# Shaping a minibinder for DNA polymerase III subunit chi

Our target was DNA polymerase III subunit chi from Alteromonadaceae.

Target sequence: MPIVTFYQLDNNSQDAKQDILKACSYLLLETVKKRKWAAVLCIDKQQAEGVDEFVWQHPVDSFIPHNLVGEGPKQGTPAEITWLGQALNSRHTLINLSQTMIENHRQYQHIIDFVPVEETQKQQARERYKQYKLAGCNMQFTPANQINESN

Starting binder sequence: MTLEELIQKAAKGFVKAFPDYSPQDDIAEYLLKFYLHILKKTGSEEEAYEEFEKDVKQFLSLYGIKLNN

Folding the sequences together gives this model.
Amino acid sequence: MPIVTFYQLDNNSQDAKQDILKACSYLLLETVKKRKWAAVLCIDKQQAEGVDEFVWQHPVDSFIPHNLVGEGPKQGTPAEITWLGQALNSRHTLINLSQTMIENHRQYQHIIDFVPVEETQKQQARERYKQYKLAGCNMQFTPANQINESN
Amino acid sequence: MTLEELIQKAAKGFVKAFPDYSPQDDIAEYLLKFYLHILKKTGSEEEAYEEFEKDVKQFLSLYGIKLNN
């Protein structure tokens, strides 16, 4: 059963989208450092393109080989960015930015999800947490601002 | 060594680390894109070469591959 980690976004954030991008880039770097490959699942192509562009320059002074699905080397890179309705290749780690339930969650060793600040999205994230817990996944819940501190 | 030589050597290292991975030419094309992003950031070919070499060596070392042996 996978480890499923939910990161709580900060209510005091000035830019929740930027906070998610920073967290995603750091978590991708940590995953690749551990010699694991990751997929990033976005809501749509626009979000995926935003993640792709951000990871070229973040984390600062870091290199994360990454590609959008359908681009890059034939068999991909350690960080493949895709969106709902596109191919989602099997990887050790899935970073779920789609705000949807991962129905085939048993195919991953680690699923990363987020709890946004907007109340409706927050409640939907809590429901995903509950569903993973009922499915027997190993649940973790941590403030997103502690990503750097836990290293 | 030249940038082209460094890219090809790094691409060979990538193929050794991941034998079922993309062909060397596809990897080399990706590595050139990475270098160009560093060049845009630094504005200096010398600085871009040094950062690119450092980053590629660091990445390959995660898989036990040495670039300059």
């Amino acid at each position: 059963m996978p480890i499923v980690t939910f990161y709580q976004l900060d209510n005091n954030s000035q830019d929740a989208k930027q906070d998610i991008l920073k967290a995603c880039s750091y978590l991708l770097l940590e995953t690749v450092k551990k010699r694991k490959w990751a997929a990033v699942l976005c809501i749509d192509k626009q979000q995926a393109e935003g993640v792709d562009e951000f990871v070229w320059q973040h984390p600062v002074d870091s290199f994360i080989p990454h590609n959008l699905v359908g681009e890059g080397p034939k068999q991909g890179t350690p960080a493949e960015i895709t969106w709902l309705g596109q191919a989602l290749n099997s990887r050790h780690t899935l970073i779920n930015l789609s705000q949807t339930m991962i129905e085939n969650h048993r195919q991953y060793q680690h699923i990363i999800d987020f709890v946004p600040v907007e109340e409706t999205q927050k409640q939907q994230a809590r429901e995903r947490y509950k569903q993973y817990k009922l499915a027997g996944c190993n649940m973790q819940f941590t403030p997103a601002n502690q990503i750097n501190e836990s290293n | 060594m030249t940038l082209e030589e460094l890219i090809q050597k790094a691409a060979k290292g990538f193929v050794k680390a991941f034998p079922d991975y993309s062909p060397q030419d596809d990897i080399a094309e990706y590595l050139l894109k990475f270098y160009l992003h560093i060049l845009k950031k630094t504005g200096s070919e010398e600085e871009a070469y040094e950062e690119f070499e450092k980053d590629v060596k660091q990445f390959l070392s995660l898989y036990g591959i040495k670039l300059n042996n």

Every structure and effect on binding described here came from a prediction model, and none was measured in a laboratory.

## Round 1: K54R

We began with K54R in the binder's third helix. The starting design could not be placed reliably on the target, so K54 had no contacts to inspect. When K54R was introduced, the predicted complex was about as tight as before. The arginine found no lasting partner, and the starting design remained the parent, the best design so far.

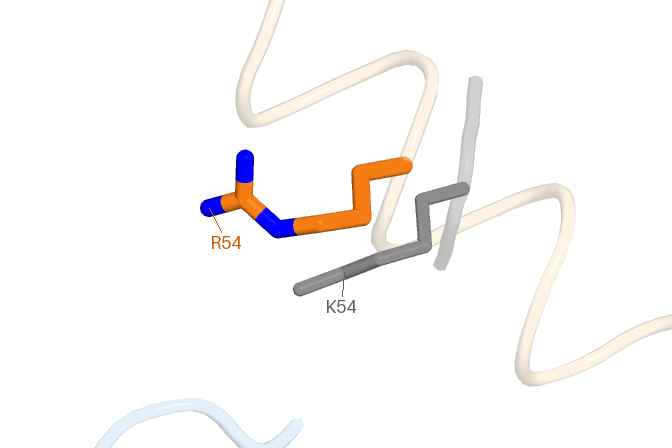
Binder mutation K54R, with the old side chain gray and the new one orange; target residues, blue in close-ups, are too distant to appear here. In every panel, a dashed line is a polar contact in that particular model; the text goes by what most predictions agree on, which may be fewer bonds.

## Round 2: D55R

Next door, D55R reversed the charge of another residue with no assignable contacts. With D55R in place, the binder appeared in the model to outbind the parent. R55 hydrogen-bonded to the backbone of target W56 and S62. Arginine can donate hydrogen bonds to backbone carbonyls, as aspartate cannot, and this probably helped anchor the binder. The mutation was carried forward.

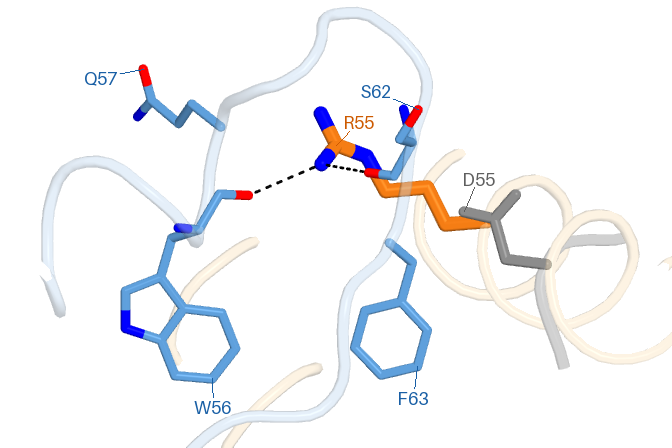
Binder mutation D55R with target W56, Q57, S62 and F63.

## Round 3: D26K

In the second helix, binder D26 rested against target P73. Introducing D26K gave us a decline in predicted binding, and the binder no longer had a well-defined position on the target. A positive charge may have been unwelcome so near target K74. The aspartate stayed.

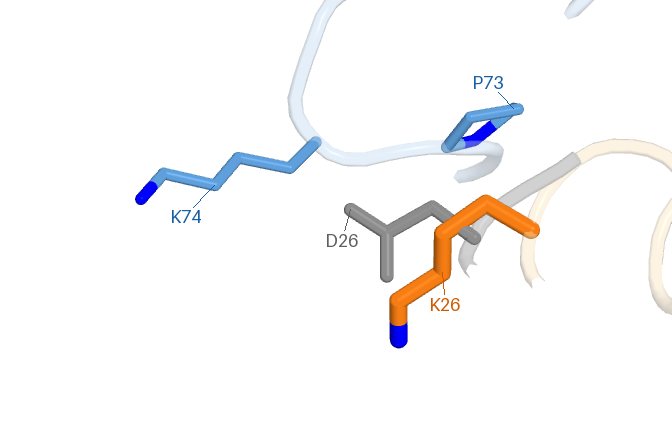
Binder mutation D26K with target P73 and K74.

## Round 4: Y21M

Y21, in a binder loop, lay against target W37 and hydrogen-bonded through its backbone to target Q75. Y21M in the binder was expected to raise affinity, and it was kept. Methionine still met W37 and also reached target T77 and P78. Its flexible, nonpolar chain plausibly fitted this patch better than a ring tipped with a hydroxyl.

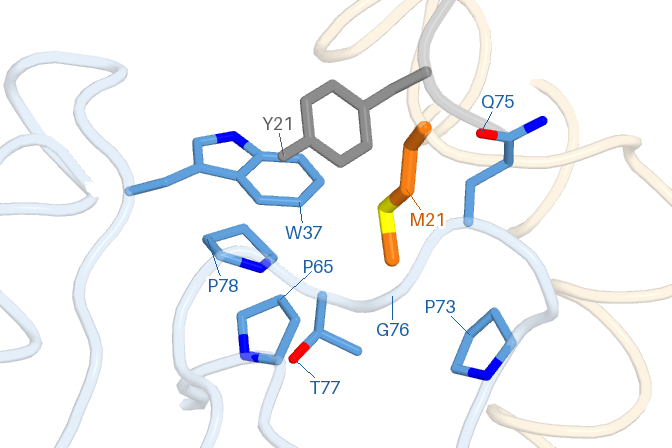
Binder mutation Y21M with target residues including W37, Q75, T77 and P78.

## Round 5: M21F

M21F then put a ring where methionine had touched target W37, T77 and P78. The M21F variant showed essentially unchanged binding in the model. F21 contacted target P65, T77 and P78, while binder F18 picked up W37. Either nonpolar side chain apparently served, and the parent retained methionine.

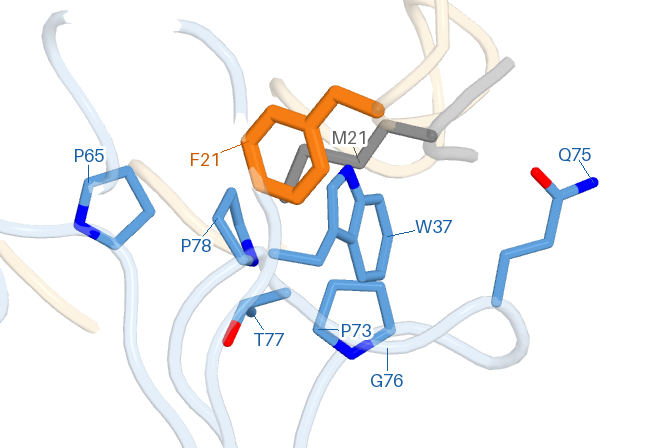
Binder mutation M21F with target residues including W37, P65, T77 and P78.

## Round 6: K41I

Back in the second helix, binder K41 formed a salt bridge with target E53. The modeled complex suggested that K41I loosened binding relative to the parent. Isoleucine leaned on target Q57, which presumably did not make up for losing a long, positively charged side chain. The mutation was dropped.

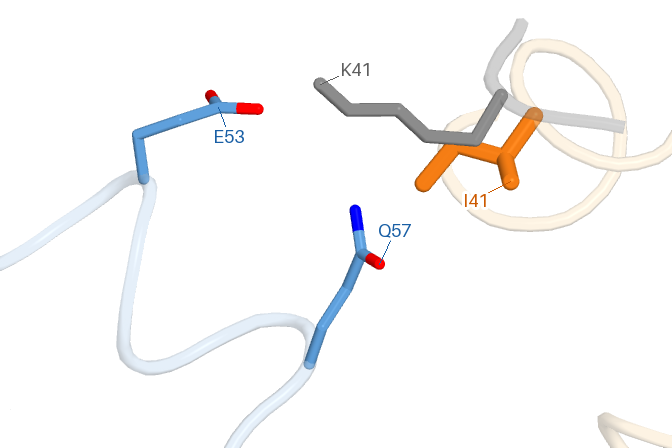
Binder mutation K41I with target E53 and Q57.

## Round 7: K41L

K41L replaced the same lysine, the partner of target E53. When it was introduced, the predicted complex was weaker, so K41 stayed. Leucine also settled against target Q57, and binder D26 gained contact with target P73. With two differently branched side chains faring alike, charge or reach seemed more important than branching.

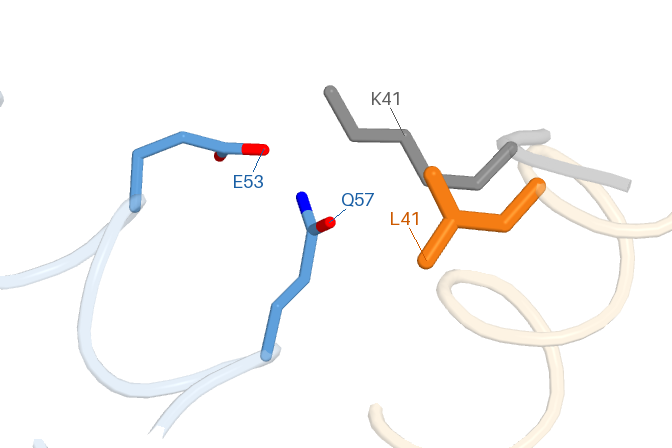
Binder mutation K41L with target E53 and Q57.

## Round 8: F14Y

In the first helix, binder F14 nestled against target F63 and P65. With F14Y in place, the modeled binder appeared to underperform the parent, and the mutation was set aside. Tyrosine held on to P65 but lost F63. The only addition was a hydroxyl, which this nonpolar patch probably accommodated poorly.

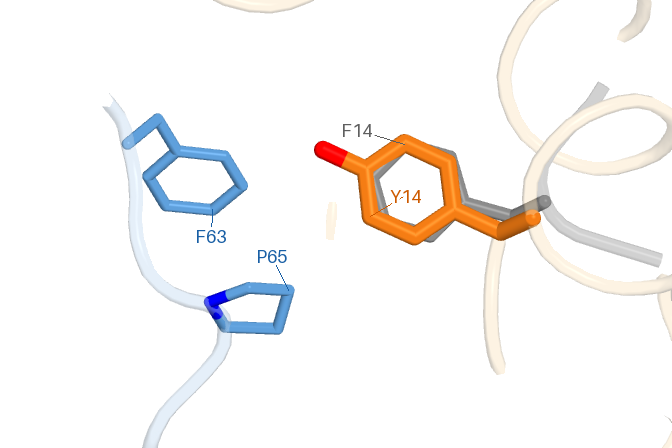
Binder mutation F14Y with target F63 and P65.

## Round 9: K41R

We returned to binder K41, still paired with target E53. Introducing K41R gave us an improvement in predicted binding, and a new parent. Arginine lay against target Q57 and hydrogen-bonded to it, so the salt bridge itself was evidently dispensable.

Elsewhere, binder F18, D26 and Y30 gained contacts with target V32, K74 and H66, respectively, and binder E51 no longer sat close to the like charge of target D61. A long, positive side chain may have helped the whole interface settle.

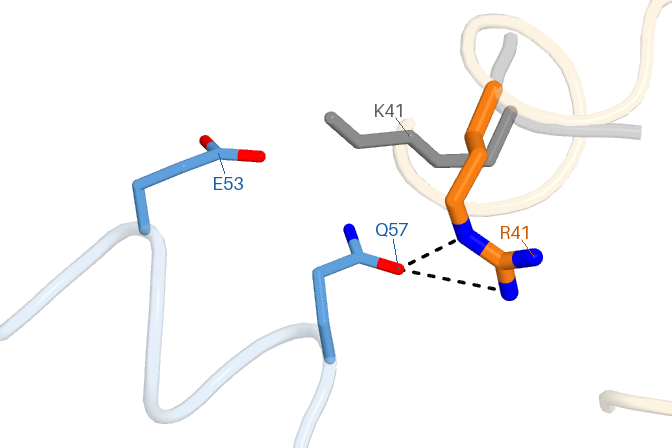
Binder mutation K41R with target E53 and Q57.

## Round 10: D26W

Binder D26 now touched both P73 and K74 of the target. D26W in the binder was expected to lower affinity sharply, and it was discarded. Tryptophan spread over target G72, P73 and T77, and binder Y30 gained a hydrogen bond to target H66. But binder S22 lost its hold on target Q75, and the backbone of binder A17 lost its hydrogen bond to target R35. The bulky, uncharged ring probably displaced its surroundings.

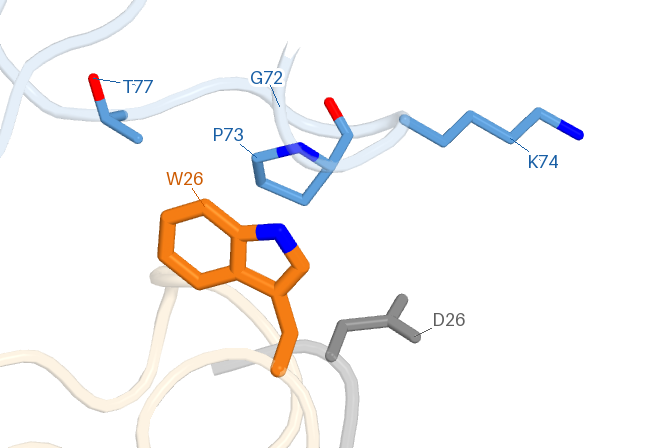
Binder mutation D26W with target G72, P73, K74 and T77.

## Round 11: S22G

Binder loop residue S22 sat against target Q75 and hydrogen-bonded to the backbone of K74 and Q75. The S22G variant showed better predicted binding and became the parent. Glycine only grazed Q75, and the contact of binder D26 with K74 disappeared, as did the hydrogen bond from binder R41 to target Q57. In exchange, binder D20 reached target W37, and binder M21 reached target P65. Removing the side chain may have let the loop fit more closely.

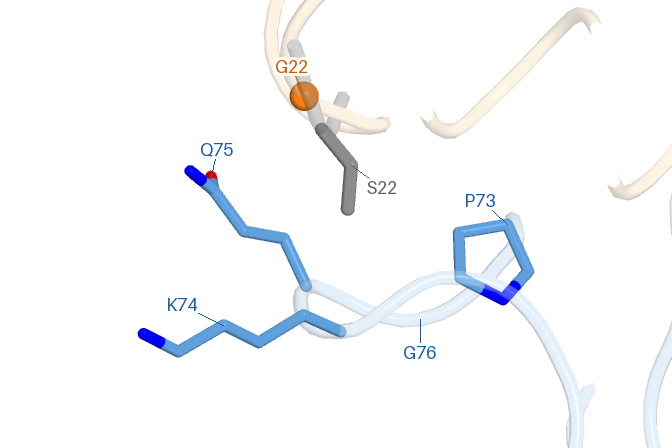
Binder mutation S22G with target P73, K74, Q75 and G76.

## Round 12: D26E

In this parent, binder D26 only skimmed target P73 and K74. The modeled complex suggested that D26E did not appreciably change binding. Glutamate reached K74 and hydrogen-bonded to its backbone, and binder R41 regained its hydrogen bond to target Q57. Keeping the negative charge seemed to matter more than adding contacts, and D26 remained.

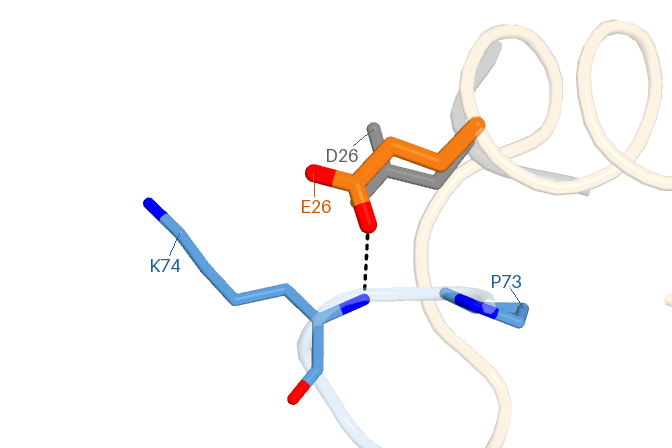
Binder mutation D26E with target P73 and K74.

## Round 13: P23S

Binder P23 made only glancing contact with target Q75. When P23S was introduced, the computed complex was weaker, so the proline stayed. Serine had no consistent target partner. The contacts explained little here, though proline's rigidity may have helped shape the loop.

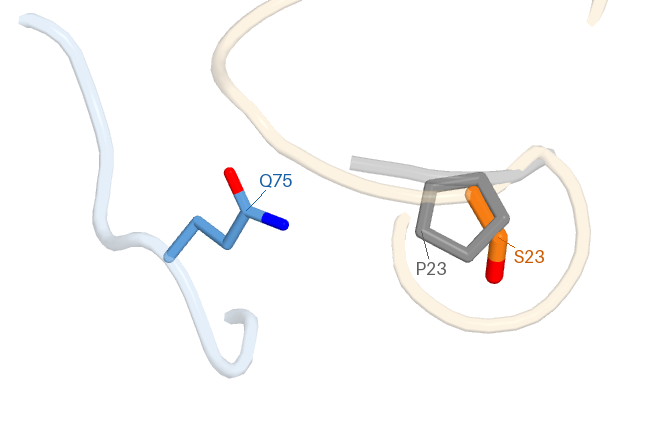
Binder mutation P23S with target Q75.

## Round 14: A17L

In the first helix, binder A17 hydrogen-bonded through its backbone to target R35. With A17L in place, the binder was predicted to fall short of the parent. Leucine merely brushed R35, although binder Y63 gained a hydrogen bond to the backbone of target K33. The larger side chain may have kept R35 away from the binder's backbone, and alanine was retained.

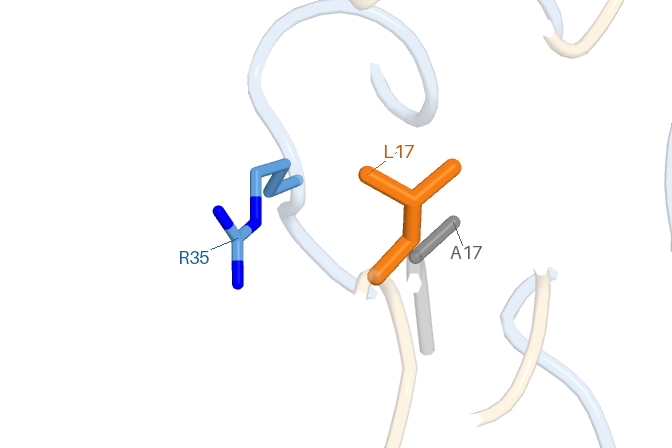
Binder mutation A17L with target R35.

## Round 15: Q58N and Y63F

Q58N and Y63F arrived together in the third helix. Binder Q58 had rested on target D61 and S62, while binder Y63 had touched target K33 and R35 and hydrogen-bonded to the backbone of target V32. Introducing the pair gave us an improvement in predicted binding, and both were carried forward.

N58 hydrogen-bonded to the backbone of D61, and binder F63 lay against V32, K33 and R35. The shorter amide may have been better positioned, and the plain ring may have suited valine and the carbon chains of lysine and arginine. Neither mutation was tried alone, so neither could take the credit.

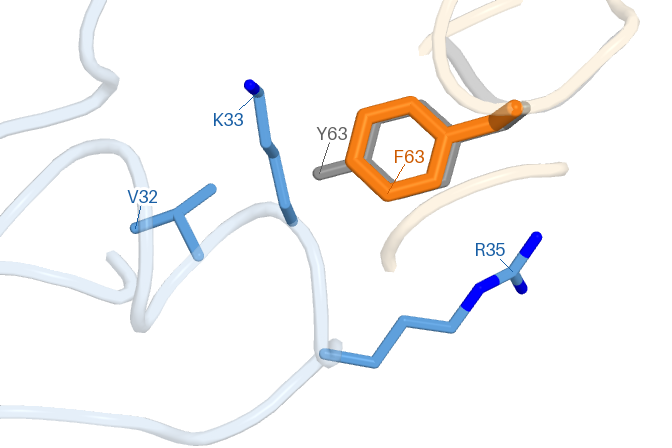
Binder mutation Y63F with target V32, K33 and R35.

## Round 16: G22L

Binder G22 was scarcely in contact with target Q75. G22L in the binder was expected to lower affinity greatly, and it was not kept. Leucine pressed against target P73 and Q75. Binder Y30 gained a hydrogen bond to target H66 but lost target T77, while binder D20 and M21 lost the very contacts that had come with glycine. This again suggested that the loop had little room for a side chain here.

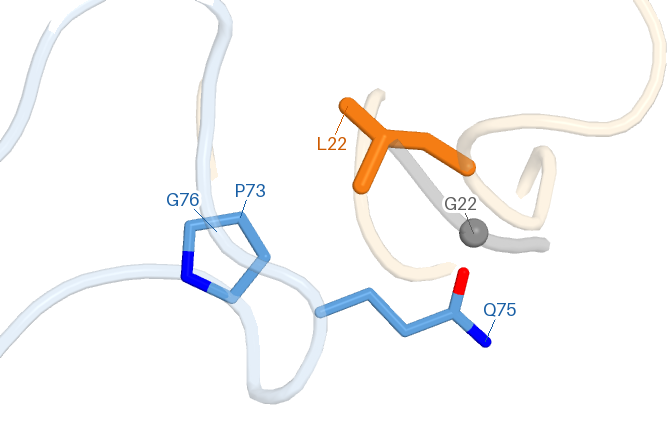
Binder mutation G22L with target P73, Q75 and G76.

## Round 17: R41Y

Binder R41 lay against target Q57. The modeled complex suggested that R41Y loosened binding compared with the parent, so arginine stayed. Tyrosine still touched Q57, and binder L31 and K54 gained contacts with target F63 and D61, respectively. However, binder E51 again approached the negative D61, and binder R55 lost its contact with target V60 and its hydrogen bond to the backbone of target W56. Giving up the flexible, positive side chain probably unsettled that anchor.

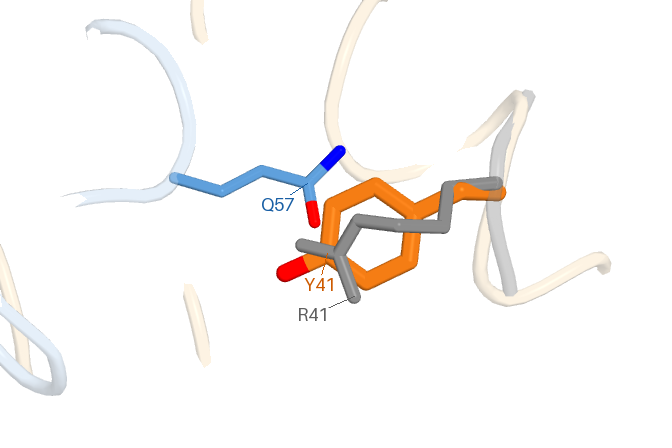
Binder mutation R41Y with target Q57.

## What this target wanted from a binder

The highest-ranked design was the round 15 variant, carrying Y21M, S22G, K41R, D55R, Q58N and Y63F. It was predicted to bind far better than the start, with a confidently modeled interface.

Final binder sequence: MTLEELIQKAAKGFVKAFPDMGPQDDIAEYLLKFYLHILKRTGSEEEAYEEFEKRVKNFLSLFGIKLNN

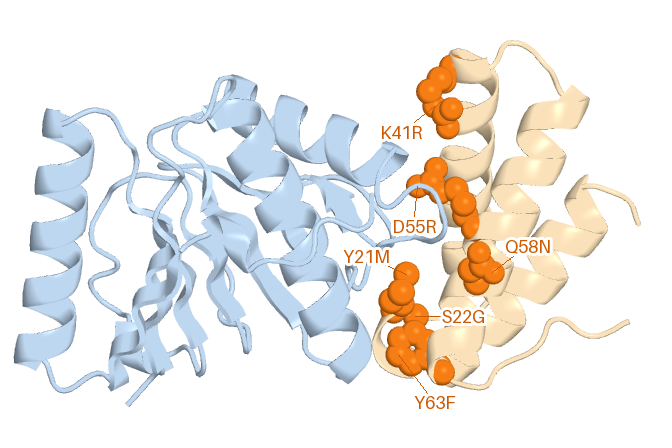
The whole final complex, with the target pale blue, the binder pale orange and the side chains that differ from the start as orange spheres.

The predictions favored a largely aromatic core, with binder F14, Y30, F34 and F59 together covering target W56, F63 and P65, and binder H37 hydrogen-bonding to W56. Of these, only F14 was varied, and it did better without a hydroxyl. Binder F18, L62 and F63 extended the nonpolar contact around target V32 and K33.

On the polar side, the predictions favored arginine at binder position 55, bonding to the backbone of target W56, P59 and S62, with binder K54 and N58 engaging target D61. Position 41 called for a long, positive side chain, with arginine ahead of lysine, and disfavored isoleucine, leucine and tyrosine. Binder N58 and F63 were supported only as a pair.

Around the binder's loop, the predictions favored alanine over leucine at 17, methionine or phenylalanine at 21, glycine at 22, proline over serine at 23, and an acidic residue over lysine at 26. The clearest thing to avoid was bulk facing the target loop from G72 to T77, where leucine at 22 and tryptophan at 26 made new contacts yet brought the largest predicted losses in binding.